Biochemist: The target is a bacterial transcriptional regulator of the XRE family, or possibly one domain of it.

Target sequence: MQRFGEKLHALRTMHNMTLKELANHFGFSAHSYIIALESGQKLPSVEFVVGIARLFDVTTDQLLKDELDLELQLENSREQ

Starting antibody Fv: VH: EVQLQQSGAELVKPGASVKLSCTASGFTLRYYVIHWVKQRPEQGLEWIGRIAVVLGGTKYDPKFQGKATITADTSSNSAYLQLSSLTSEDTAVYYCSRFYGNLPAYYWGQGTLVTVSA VL: DIQMTQSPSSLSASLGGKVTITCKASQDIYNVLAWYQHKPGKGPRLLIHYASRLAPGIPSRFSGSGSGRDYSFSISNLEPEDIATYYCLQDYDDITFGGGTKLEIK

This is the structural model for those sequences.
Amino acid sequence: MQRFGEKLHALRTMHNMTLKELANHFGFSAHSYIIALESGQKLPSVEFVVGIARLFDVTTDQLLKDELDLELQLENSREQ
Amino acid sequence: EVQLQQSGAELVKPGASVKLSCTASGFTLRYYVIHWVKQRPEQGLEWIGRIAVVLGGTKYDPKFQGKATITADTSSNSAYLQLSSLTSEDTAVYYCSRFYGNLPAYYWGQGTLVTVSA
Amino acid sequence: DIQMTQSPSSLSASLGGKVTITCKASQDIYNVLAWYQHKPGKGPRLLIHYASRLAPGIPSRFSGSGSGRDYSFSISNLEPEDIATYYCLQDYDDITFGGGTKLEIK
């Protein structure tokens, strides 16, 4: 799950969201946490992973398995 | 190999419109965000806007509202920048980019020069 | 949107010297600030991200610091290849660039 921050950034920007908008979605205390996640300084809690998976309609495996590319994950999701 | 290939230089008259193209290879445009950036010879870089094809549509810097229109065509794997009501202020090099601002994984097109001349 | 005020607009310095460029944001950007190098005919090159983190392959003579609204970027041991225009950019909200700093070496 070393690529979680990269994948979070990609999903957020695909959904036309800024860091400010995503942080506001999760509340005031989320600013530093989300930035630390996208920068790779922190790994996410299980709760946050589930929350992101639900928000962006992807699986937790798509977020956590470094061998899966987000491009292929999104394409496969849409075809199912 | 990820590449962004931009259309050739344009010489256009004031008041006209121009449409610039940016074709992606090595990745599917549909799943990415493409940014457009303006660079004038004696000026800095200006962000024009972005397109997030899957869900988000477009967003523009307020300075380019009504001037710029960003579109994409997934069948040709291309993004476009249309500039309307051209003036000398629009003479610039225009870049398309798959860049993430603050992340190192980015690619830029080679730039397209637009010259607006009477 | 978030305005980035970059200064100075131009610099002239000697080889082997050090220069410092500043950017001030119109609001807190939580260190979501990058420094880019731009040479004519090429796309911008990322030097520093998250205010202080060197991008891969970038020499340690480039450095960045700051927090909140106030950010600094420095180049030490200036080399001829450092002749370029330098930009800060914030990516906390919709992307905005600083006005740029043109570096000349005498």

Where is the site?

Structural biologist: It is mostly helical, taking in target H9 to K20, H31 to Q41, and E71 to R78. Numbering is sequential along each chain, and antibody residues are marked heavy or light. All structures and binding changes here come from a model's predictions, not measurements.

Biochemist: Heavy V33, in CDR-H1, rests against target T13. Does the V33A candidate retain, exceed or fall short of the starting design's binding?

Structural biologist: It is predicted to fall short. Alanine only grazes T13, so valine's extra methyl groups probably fill useful space.

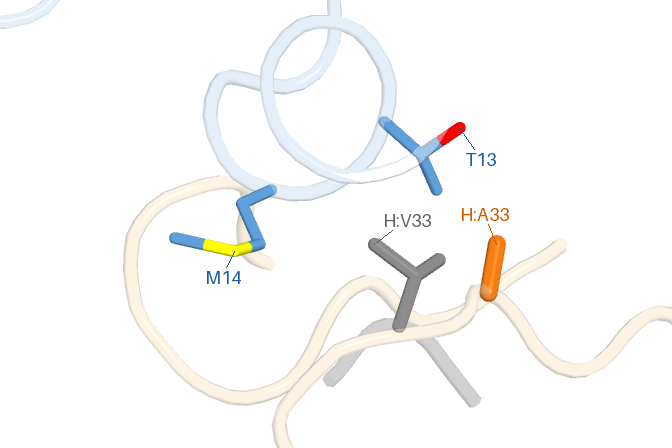
Heavy V33A beside target T13 and M14, with the old side chain gray, the new one orange and target residues blue. Here and below, any dashes link polar atoms that lie close in one sampled model; the description keeps to bonds found in a majority of the models.

Biochemist: Light Y92, in CDR-L3, pairs its backbone with target L19 and K20, lies against them, H31 and I35, and hydrogen-bonds to H31. How does Y92D bind?

Structural biologist: Far more weakly, in the model, with no reliable placement. A short, charged side chain probably cannot replace a ring covering that partly hydrophobic patch.

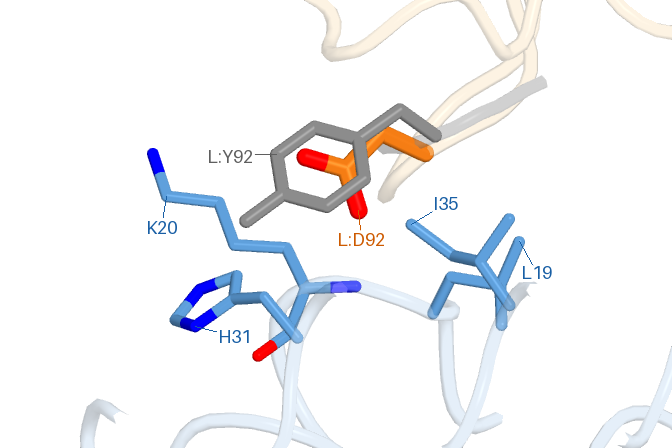
Light Y92D overlaid on the parent's pose, with target L19, K20, H31 and I35.

Biochemist: Replacing that same tyrosine, is light Y92P positive, negative or null for affinity?

Structural biologist: Strongly negative, most likely. Again the model cannot settle on a pose. Proline lacks both the aromatic ring and the amide hydrogen that backbone pairing can use.

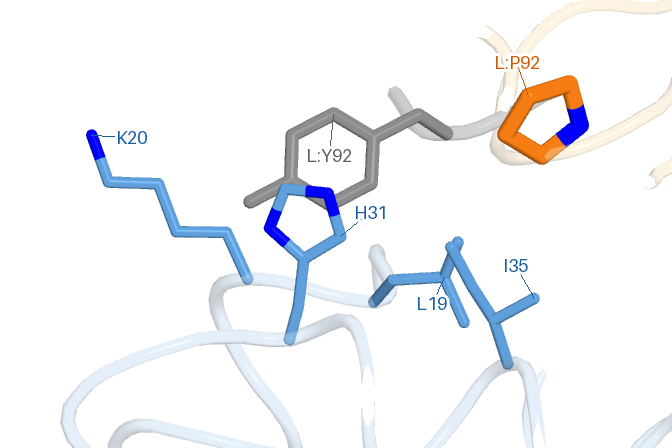
Light Y92P with target L19, K20, H31 and I35.

Biochemist: Light Y50, in CDR-L2, leans on target S39. What happens to affinity with Y50E?

Structural biologist: Predicted affinity falls. Glutamate hydrogen-bonds to target Q41, but the S39 packing goes, as does light R53's bond to the S39 backbone. A charged group may suit this spot poorly.

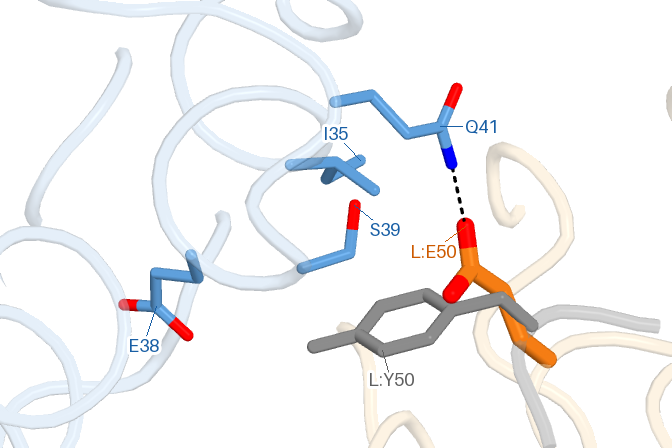
Light Y50E with target I35, E38, S39 and Q41.

Biochemist: Heavy A52, in CDR-H2, sits against target M14. Does A52V compromise recognition?

Structural biologist: Yes, severely, by prediction, and no dependable pose emerges. There may be no room for a branched side chain.

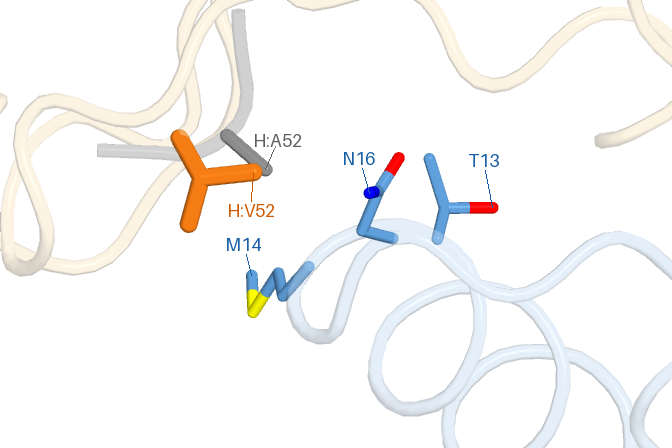
Heavy A52V with target T13, M14 and N16.

Biochemist: Back at light Y50, against target S39, can Y50L out-bind the parent sequence, still our starting design?

Structural biologist: It is predicted to, and becomes the new parent. Leucine only brushes target I35 and S39, while heavy Y31 gains packing on target M14 and heavy R50 on N16. Light R53's bond is lost here too, so that loss alone cannot explain glutamate's result. The gain may come from the heavy chain settling differently.

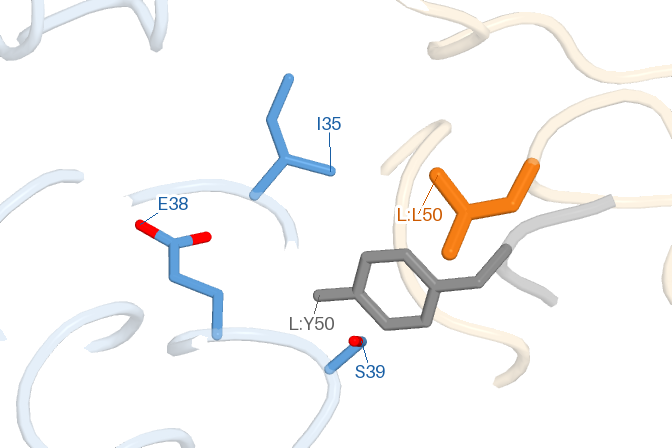
Light Y50L with target I35, E38 and S39.

Biochemist: In this parent's CDR-H2, heavy A52 lies against target N16, heavy V54 skims E79 and Q80, and heavy G57's backbone bonds to N16. Do A52S, V54D and G57K together retain, exceed or fall short of its binding?

Structural biologist: They fall short in the model. Serine packs on target M14 and bonds to its backbone. Aspartate touches M14 and bonds through its own backbone to R78, and lysine trades the N16 bond for packing. These contacts don't explain the drop, and no single change can be blamed.

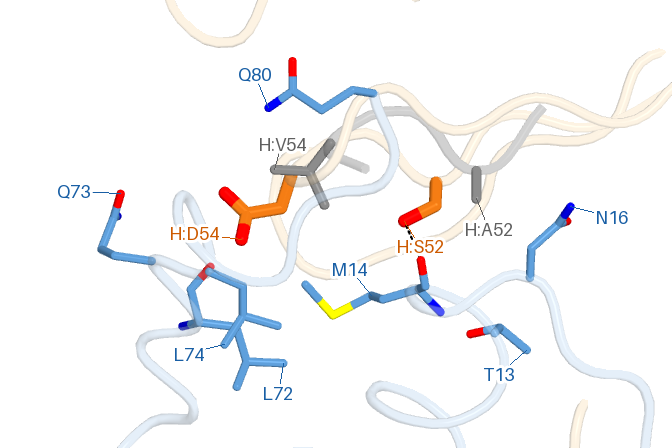
Heavy A52S and V54D with nearby target residues including T13, M14, N16 and Q80.

Biochemist: Heavy F99, in CDR-H3, has no consistent target contact. How does F99D bind compared with the parent?

Structural biologist: More tightly, by prediction, so it is carried forward. Aspartate just reaches target H9, and heavy T58's backbone gains a bond to N16, though some heavy-chain packing on M14 and N16 disappears. A carboxylate may suit the histidine, but so faint a contact leaves the reason uncertain.

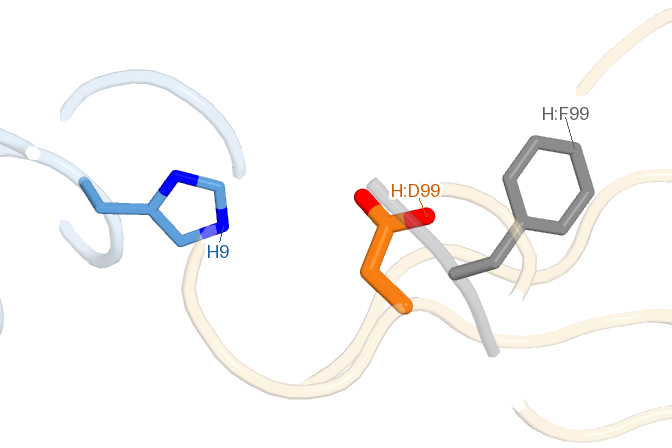
Heavy F99D with target H9.

Biochemist: Now heavy V54 rests on target M14, heavy G57 grazes N16, and light L50 brushes I35 and S39. How would you rate heavy V54G and G57E combined with light L50Y?

Structural biologist: Positive, most likely, and this becomes the parent. Glycine makes no lasting contact, glutamate lies against target N16, and the restored tyrosine against S39. Heavy Y31 gains packing on target L74, and heavy R30 on R78 despite their like charges, while heavy T58's bond goes. The broader packing may help, but the credit cannot be divided among the changes.

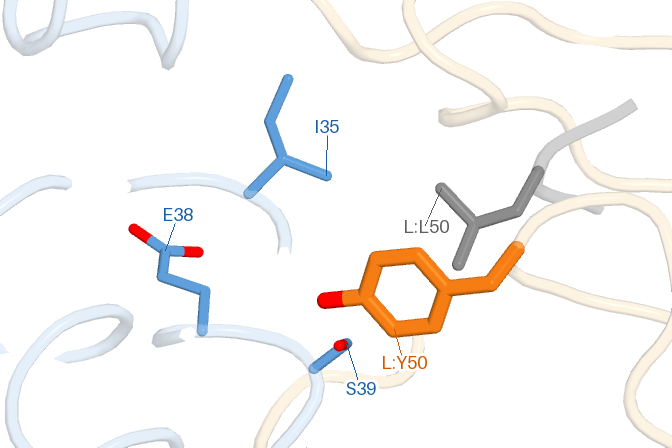
Light L50Y with target I35, E38 and S39.

Biochemist: Heavy V33 still rests on target T13. What happens to affinity with V33T?

Structural biologist: It is expected to hold steady, so valine stays. Threonine hydrogen-bonds to the T13 backbone. Given alanine's result, a branched side chain of this size seems to matter more than polarity.

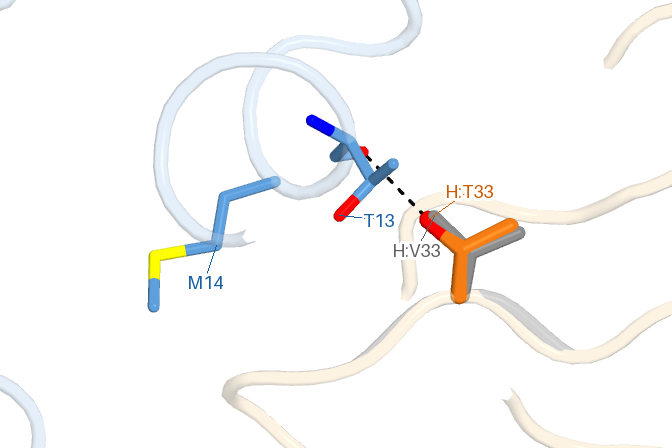
Heavy V33T with target T13 and M14.

Biochemist: Heavy G101, in CDR-H3, bonds through its backbone to target H9. Does G101M compromise recognition?

Structural biologist: No, predicted recognition is essentially unaffected, and glycine stays. The bond survives, methionine meets target E6, and heavy Y31 reaches R78. There seems to be room here, but little reward for filling it.

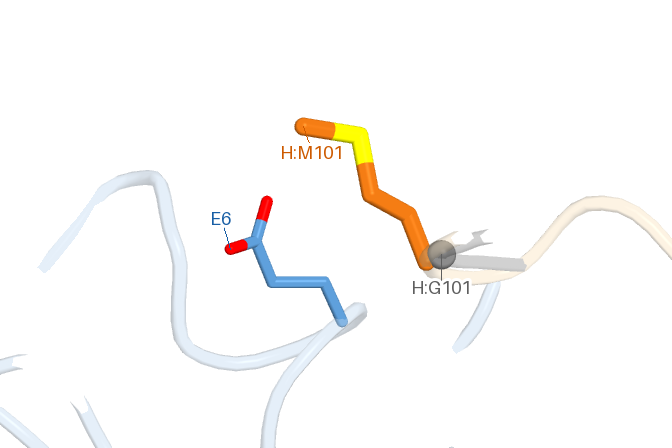
Heavy G101M with target E6.

Biochemist: Heavy D99 now hydrogen-bonds to target H9. Light V32, in CDR-L1, packs against L19 and I35, and light Y92 keeps its original contacts. Can heavy D99Y with light V32I and Y92Q out-bind the parent?

Structural biologist: No, it is predicted to fall far short, with no trustworthy pose. Losing light Y92 is a plausible cause, given the earlier replacements, but the other changes could contribute.

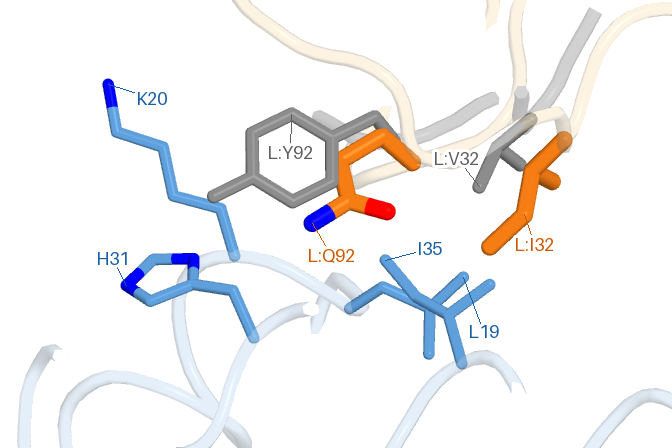
Light Y92Q and V32I overlaid on the parent's pose, with target L19, K20, H31 and I35.

Biochemist: Light Q27, in CDR-L1, only skims target K20 in this parent. Does Q27W retain, exceed or fall short of its binding?

Structural biologist: It retains it in the model, and the parent stands. Tryptophan finds no stable contact, though heavy Y31 gains a bond to target E75's backbone. This position appears peripheral.

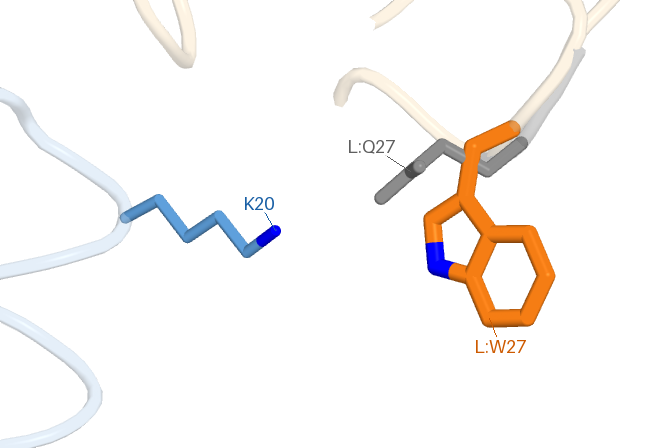
Light Q27W with target K20.

Biochemist: Light R53, in CDR-L2, again bonds to target S39's backbone and also packs against that residue. How does R53Q bind?

Structural biologist: Much as the parent does, by prediction, so arginine stays. Glutamine merely brushes target S39 and Q41, and heavy G101 loses its bond to H9. Neither hydrogen bond seems essential.

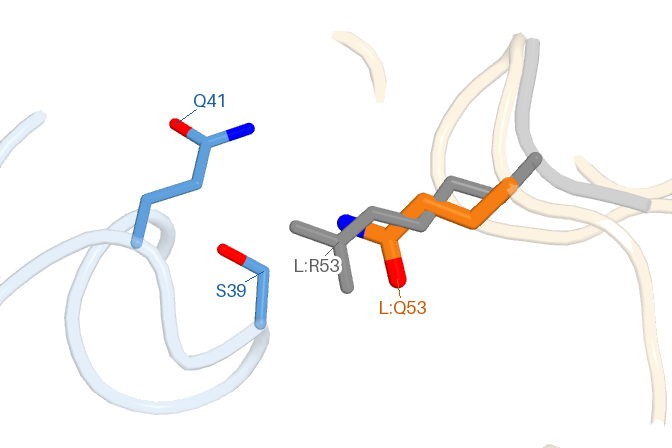
Light R53Q with target S39 and Q41.

Biochemist: Light Y92 still engages target L19, K20, H31 and I35. Is Y92R positive, negative or null?

Structural biologist: Strongly negative, most likely. Arginine keeps only packing on L19, and the antibody shifts. Heavy A52 and L55 meet target M14, heavy R30 moves from R78 to L74, and heavy Y31 loses its L74 packing and E75 bond. Length apparently cannot substitute for the ring.

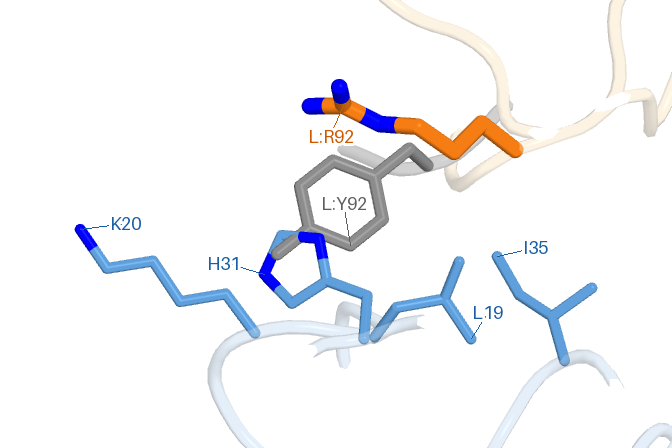
Light Y92R with target L19, K20, H31 and I35.

Biochemist: Which design is best overall?

Structural biologist: The one carrying heavy V54G, G57E and F99D, with the light chain back as it began. Its modelled interface is confident, and its predicted binding far exceeds the starting design's.

Final sequence: VH: EVQLQQSGAELVKPGASVKLSCTASGFTLRYYVIHWVKQRPEQGLEWIGRIAVGLGETKYDPKFQGKATITADTSSNSAYLQLSSLTSEDTAVYYCSRDYGNLPAYYWGQGTLVTVSA VL: DIQMTQSPSSLSASLGGKVTITCKASQDIYNVLAWYQHKPGKGPRLLIHYASRLAPGIPSRFSGSGSGRDYSFSISNLEPEDIATYYCLQDYDDITFGGGTKLEIK

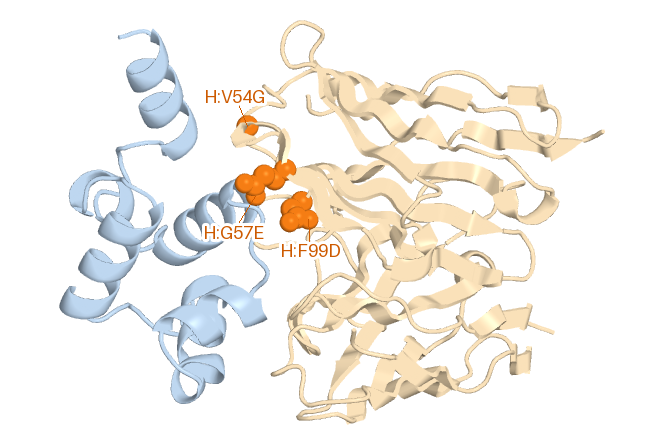
The final complex, with the target pale blue, the antibody pale orange and side chains that differ from the start as orange spheres.

Biochemist: What does this target want from a binder?

Structural biologist: Above all, the predictions favor tyrosine at light 92, covering target L19, K20, H31 and I35 while pairing backbones. Light Y30 and V32 share that patch, and light D93 forms a salt bridge with K20.

On the heavy chain, they favor valine or threonine at 33 against target T13, a small residue at 52, and aspartate over phenylalanine at 99, beside H9. Heavy R50 and E57 meet target N16, and heavy Y31 and Y32 engage the helix around E71, though none is tested alone.

Light 50 accepts leucine or tyrosine, while light 27, light 53 and heavy 101 tolerate the changes tried. The predictions argue against replacing light Y92, shrinking heavy 33 to alanine, or putting valine at heavy 52 or glutamate at light 50.